# Antibody substitutions at a charged helical site on an ANTAR domain

The site posed a problem of mixed chemistry: arginine-rich helices lay beside small nonpolar residues and a loop bearing a glutamate. Burying such a surface means displacing water from charged and uncharged groups alike. The target was an ANTAR domain-containing protein from Streptomyces, and the binder was an antibody Fv. All structures and binding outcomes were computational estimates, and none was measured.

Target sequence: MRAENAWLRRALAGRPVIDQARGILMATAECTAEQAWYILRQTSQHANRKVREVAGEVVADATGTVPPGPVRTHLREAVRRHRAARREAS

Starting Fv: VH: EVQLQQSGPELVKPGASVKVSCKASGYPFTLSVIYWVKQNHGESLEWIAYILPFLDLAFYNQKFQGKATVTLDKSSSTAFMHLNSLTSEDSAVYYCARRVINFVFWGQGTLVTVSA VL: QAVVTQESALTTSPGETVTLTCRSSTGAVTEENFLNWVQEKPDHLFSGLIGVGNVRNPGVPARFSGSLTGDKAVLTITGAQTEDEAIYFCALRFNDNWVFGGGTKLTVL

This is the structural model for those sequences.
């Protein structure tokens, strides 16, 4: 488990934290880069936290640096809402 | 080496339920999306559902709402699909597939036969 | 309801170039449809060949190439080999729904 997350840390090294979080969402949440940005902003709004702080927690969560925190709950809900909105528009 | 190992074939009676497993190895389980796909007798494919292991969140093809429930166990890197209230129309081969951008790796399939 | 249409069967010979097509009932196939080509070999052996942006997946031979030509998607096998005998599916995404084509059975004689 931690060895797998170390691989992710190396793949993300040197990129701004928001770009790192967007890449993680694209790989793990079936979204485009634009949708990943929208989802991060929605998570930021609902969590009442800065987007950069949200992104940092997403990266820390995905790389196994810290246990899952409240940002993940807001992130899950933001993804669910995004999917529901797309289904209605189609 | 990436592998998706599915559980063995199932022979069940109408009205029963079945739970198909898909064990992933060779890549971080949370860095992928797991799809479930049905292959009908005519060789046609239909997507059933997908699950996001990172978020533990599942999405369903409307045709399979109420028929399929997908879950996962992160500690064993295993995804599950539960099919309920089986009829002969559910007799098919069911696949899990790992998607990271593209559908690259597929499980070997699980034959489900519903026989009176 | 989107329908994705492929040739049901094609026959070719070793060394020949063959093209398989994939059409959408909703209009032209574009990059927004997240085109994927999947190969089924005997005994239910599925693998992804080419995906978004017509990029070959790792390990896929260079004889396989994809393109968006006119209003359709095309899979080209340049210099077909006997082991290429398989069923080829295209999959297109329409919002959050994936639709697979009926598959093309390629015979190499």

Residues were numbered sequentially along each chain. Each candidate was built from and compared with the parent sequence, the best design at that point.

## Heavy-chain p.Phe54Leu and light-chain p.Glu32Asp

The predicted effect of heavy-chain p.Phe54Leu with light-chain p.Glu32Asp on binding was negative. In CDR-H2, Phe54 had rested against target Thr28, Asp61 and Ala62, with a backbone hydrogen bond to target Arg72. Leucine kept all but the Asp61 contact, while light-chain position 32 had no stable contact in either form. The smaller leucine may have covered the patch less well, although neither substitution was isolated.

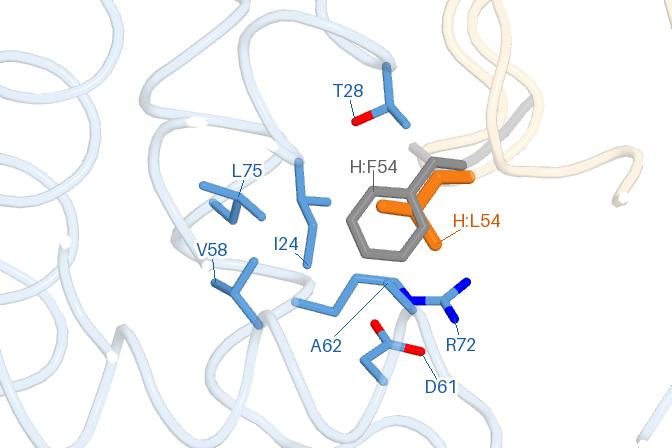
Heavy-chain p.Phe54Leu near target Thr28, Asp61, Ala62 and Arg72, with the old side chain gray, the new one orange and target residues blue. Each close-up shows one of several predicted models, with close polar atoms joined by dashes; some don't hold up in repeat predictions, and the text doesn't count them.

## Heavy-chain p.Tyr35Asp and p.Leu55Met

The computed affinity conferred by heavy-chain p.Tyr35Asp with p.Leu55Met trailed far behind that of the parent sequence. Tyr35 in CDR-H1 had hydrogen-bonded to target Glu30, and Leu55 in CDR-H2 had packed against target Leu75 and Val79. The candidate could not be placed reliably on the target. Repulsion between the new aspartate and Glu30 was plausible, but the methionine may also have contributed.

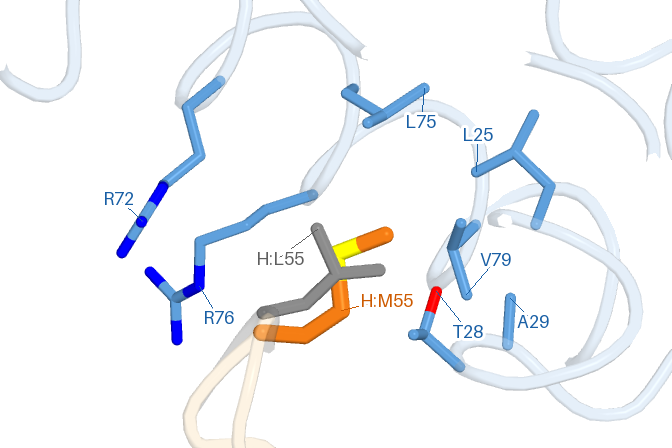
Heavy-chain p.Leu55Met near target Leu75, Arg76 and Val79.

## Heavy-chain p.Arg99Tyr

Heavy-chain p.Arg99Tyr probably left the Fv binding far less tightly, according to the prediction. Arg99 in CDR-H3 had formed a salt bridge with target Glu30, and no dependable binding geometry emerged with tyrosine. The enclosed carboxylate presumably needed a positive partner.

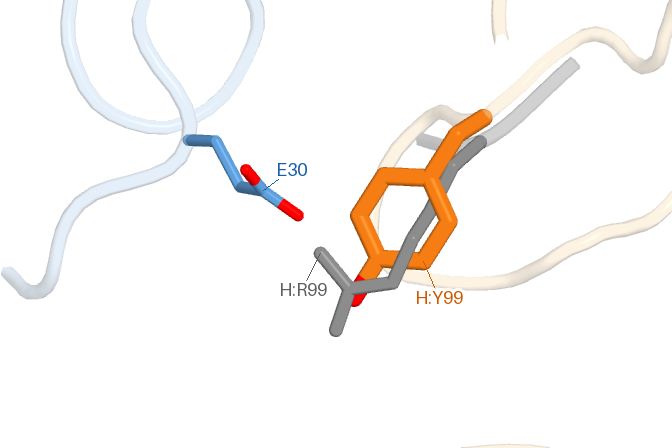
Heavy-chain p.Arg99Tyr near target Glu30.

## Heavy-chain p.Leu52Asp

Under heavy-chain p.Leu52Asp, modelled binding was much worse. Leu52 in CDR-H2 had lain against target Ala29, whereas the aspartate candidate had no well-defined complex. Burying a charge against a methyl group, close to target Glu30, was likely costly.

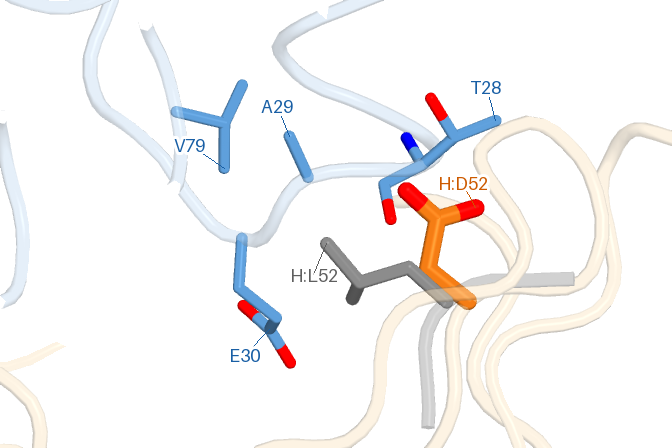
Heavy-chain p.Leu52Asp near target Thr28, Ala29, Glu30 and Val79.

## Heavy-chain p.Leu52Asn and p.Leu55Asp

Heavy-chain p.Leu52Asn with p.Leu55Asp made predicted binding far weaker. The leucines had covered target Ala29, Leu75 and Val79, and their replacement left the docking uncertain. Polar groups appeared ill suited to this hydrophobic patch, though the individual effects could not be separated.

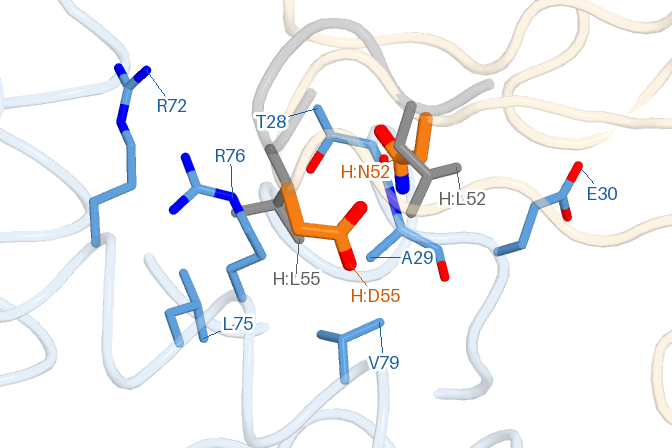
Heavy-chain p.Leu52Asn and p.Leu55Asp, laid onto the earlier design's pose, near target Ala29, Leu75 and Val79.

## Heavy-chain p.Pro28Val and p.Leu52Arg

The computed effect of heavy-chain p.Pro28Val with p.Leu52Arg was strongly negative. Pro28 in CDR-H1 had touched target Glu4, and Leu52 target Ala29; again, no trustworthy complex was obtained. Acidic, neutral polar and basic residues at position 52 had now all accompanied large losses, suggesting a need for nonpolar packing, although only aspartate was tested alone.

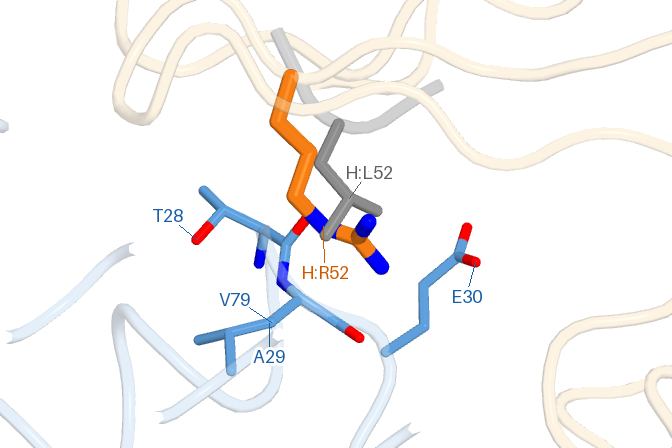
Heavy-chain p.Leu52Arg near target Thr28, Ala29, Glu30 and Val79.

## Heavy-chain p.Ile101Ala

The predicted affinity conferred by heavy-chain p.Ile101Ala exceeded that of the parent sequence. Ile101 in CDR-H3 had made no persistent contact, and alanine only grazed target Ala27. Elsewhere, heavy-chain Tyr27 reached target Trp7, light-chain Glu32 formed a salt bridge with target Arg86, and light-chain Phe34 met target Glu30, against which heavy-chain Arg99 no longer packed. Removing bulk may have let the Fv settle more favorably. The substitution was carried forward.

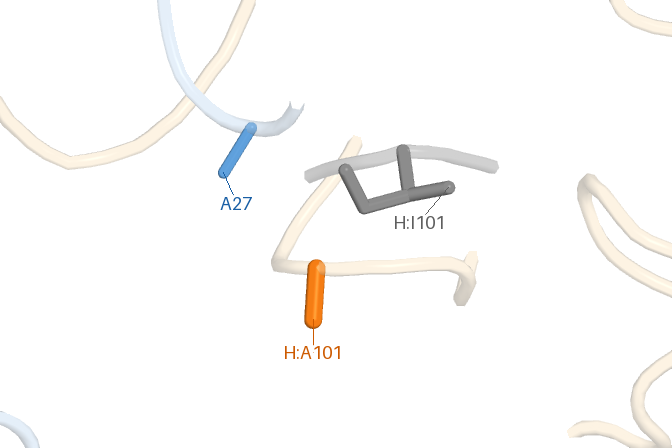
Heavy-chain p.Ile101Ala near target Ala27, with the old binder laid onto the new pose.

## Heavy-chain p.Asp56Glu

Heavy-chain p.Asp56Glu was expected to leave the Fv binding about as tightly as before. Asp56 in CDR-H2 had brushed target Arg76, and the longer glutamate brushed Arg72 as well. Neither formed a salt bridge, consistent with a peripheral role, and aspartate was retained.

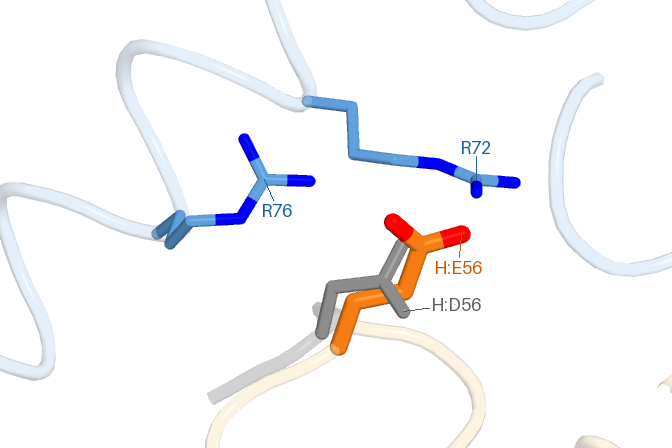
Heavy-chain p.Asp56Glu near target Arg72 and Arg76.

## Heavy-chain p.Tyr35Gln and light-chain p.Asn95Ser

Under heavy-chain p.Tyr35Gln with light-chain p.Asn95Ser, predicted binding was better. Gln35 gave up the tyrosine's hydrogen bond to target Glu30, showing that bond to be dispensable here, and heavy-chain Arg99 resumed packing on the glutamate. In CDR-L3, Ser95 kept the asparagine's contacts with target Arg87 and Ser90 and added hydrogen bonds to the backbone of Arg86 and Arg87, while light-chain Asp96 lost a salt bridge with target Arg83. The short hydroxyl side chain may have approached the helix more closely, but credit could not be divided. Both substitutions entered the parent sequence.

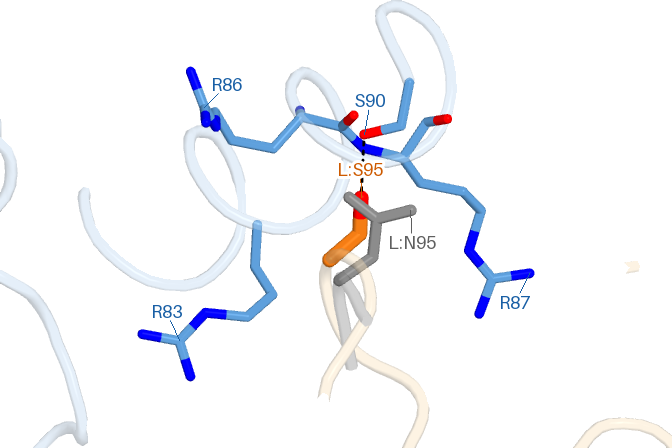
Light-chain p.Asn95Ser near target Arg83, Arg86, Arg87 and Ser90.

## Light-chain p.Asn97Pro

Light-chain p.Asn97Pro made modelled binding weaker. Asn97 had only skimmed target Arg87, and proline made no lasting contact. Nearby, light-chain Ser95 lost its bond to the Arg87 backbone and Asp96 its packing on target Arg83, suggesting that proline's constrained backbone distorted CDR-L3.

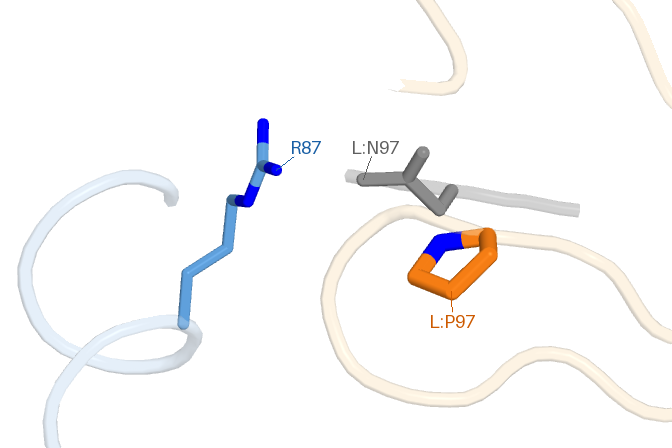
Light-chain p.Asn97Pro near target Arg87.

## Heavy-chain p.Phe54His and p.Leu57Tyr

The predicted effect of heavy-chain p.Phe54His with p.Leu57Tyr was markedly negative. His54 gained a hydrogen bond to target Asp61 but lost the backbone bond to Arg72. Tyr57 kept the leucine's contacts with target Arg76 and Arg80 but not Val79, and heavy-chain Leu55 stopped packing on target Leu75 and Arg76. The new polar bond apparently did not repay the loosened CDR-H2 packing.

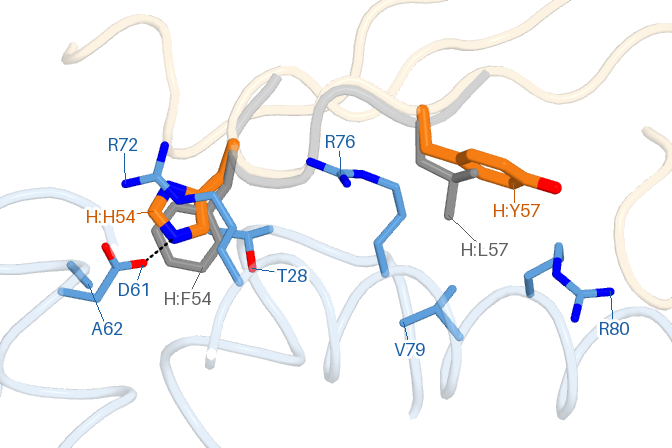
Heavy-chain p.Phe54His and p.Leu57Tyr near target Asp61, Arg72, Arg76, Val79 and Arg80.

## Heavy-chain p.Phe54Leu and light-chain p.Asp96Gly

The modelled affinity conferred by heavy-chain p.Phe54Leu with light-chain p.Asp96Gly fell far below that of the parent sequence. This time Leu54 preserved the phenylalanine's contacts. Asp96 had packed against target Arg83 and Arg87 and formed a salt bridge with the latter; glycine offered only a backbone hydrogen bond to Arg83. Light-chain Ser95 also lost its bond to the Arg87 backbone. Removing the acid probably contributed, since the loss was greater than with the earlier Leu54 candidate, although the backgrounds differed.

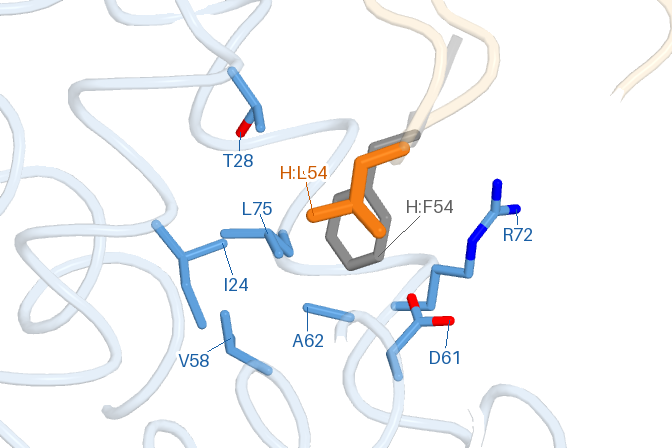
Heavy-chain p.Phe54Leu near target Thr28, Asp61, Ala62 and Arg72.

## Light-chain p.Glu31Lys and p.Gly53Thr

Light-chain p.Glu31Lys with p.Gly53Thr left the Fv binding about as tightly in the prediction. Lys31 in CDR-L1 made fainter contact with target Thr32 than glutamate had, and position 53 in CDR-L2 remained unengaged. The neutral threonine on the target seemed indifferent to the charge reversal. Neither substitution was kept.

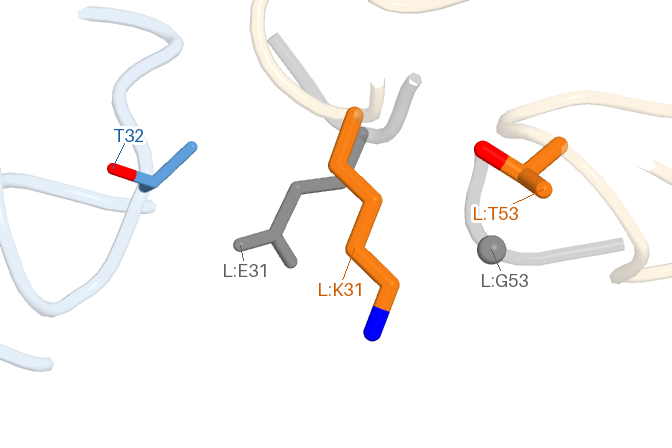
Light-chain p.Glu31Lys and p.Gly53Thr, shown with target Thr32.

## Heavy-chain p.Pro53Ile and p.Ala58Thr

Under heavy-chain p.Pro53Ile with p.Ala58Thr, computed binding was better. Neither CDR-H2 position engaged the target consistently before or after, so direct contacts did not explain the result. Heavy-chain Pro28, Leu31 and Val33 gained packing on target Asn5, Ala62 and Thr28, respectively, while some packing on target Arg76, Arg80 and Arg86 was lost. A change in loop shape may have reseated the Fv. Both substitutions were carried forward.

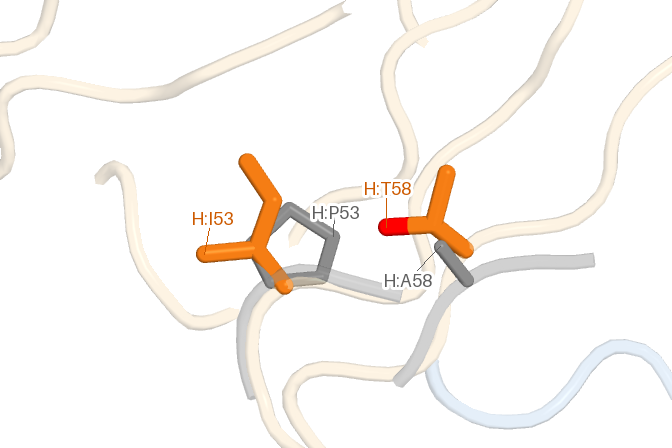
Heavy-chain p.Pro53Ile and p.Ala58Thr, with no target residue close enough to be drawn.

## Heavy-chain p.Phe54Lys and light-chain p.Ser95Asn

Heavy-chain p.Phe54Lys with light-chain p.Ser95Asn made predicted binding weaker. Lys54 formed a salt bridge with target Asp61, but lost the ring's packing on Ala62 and Arg72 and placed a positive charge near that arginine. Ser95 had by then only grazed target Arg86 and Arg87, and asparagine packed on Arg87. Repulsion and reduced coverage may have outweighed the salt bridge, though the reversion was not tested separately.

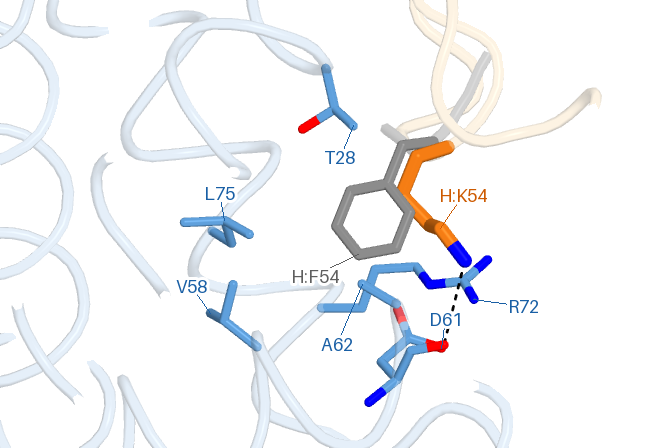
Heavy-chain p.Phe54Lys near target Thr28, Asp61, Ala62 and Arg72.

## The resulting design and the needs of the site

The best design carried heavy-chain p.Tyr35Gln, p.Pro53Ile, p.Ala58Thr and p.Ile101Ala with light-chain p.Asn95Ser. Its interface was modelled with confidence, and its predicted binding was far better than that of the starting Fv.

Final Fv: VH: EVQLQQSGPELVKPGASVKVSCKASGYPFTLSVIQWVKQNHGESLEWIAYILIFLDLTFYNQKFQGKATVTLDKSSSTAFMHLNSLTSEDSAVYYCARRVANFVFWGQGTLVTVSA VL: QAVVTQESALTTSPGETVTLTCRSSTGAVTEENFLNWVQEKPDHLFSGLIGVGNVRNPGVPARFSGSLTGDKAVLTITGAQTEDEAIYFCALRFSDNWVFGGGTKLTVL

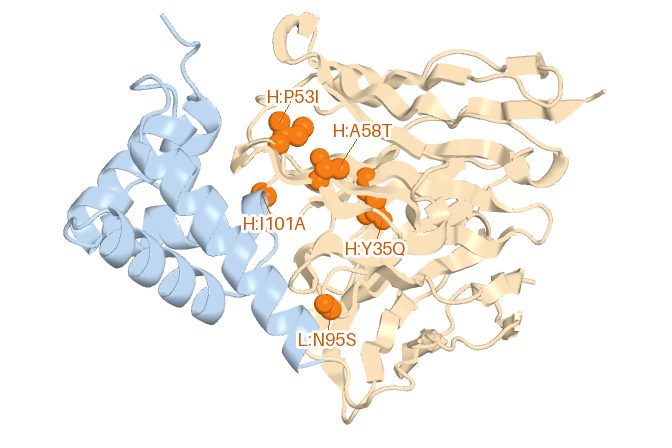
The whole final complex, with the target pale blue, the binder pale orange and side chains differing from the start as orange spheres.

The predictions favored a nonpolar CDR-H2 face, with heavy-chain Leu52, Leu55 and Leu57 covering target Ala29, Leu75 and Val79, and Phe54 lying across target Thr28, Asp61 and Ala62. Every candidate that replaced Phe54 fared worse, although each carried a second substitution. Around this face they favored complementary charges: heavy-chain Arg99, joined by light-chain Arg93, at target Glu30, and light-chain Glu32 and Asp96 at target Arg83, Arg86 and Arg87. A small residue was preferred at heavy-chain position 101, and changes at positions making little direct contact could still help.

The predictions disfavored polar or charged replacements in the CDR-H2 patch, removal of heavy-chain Arg99, proline at light-chain position 97 and, less certainly, an acid at heavy-chain position 35 or loss of the acid at light-chain position 96.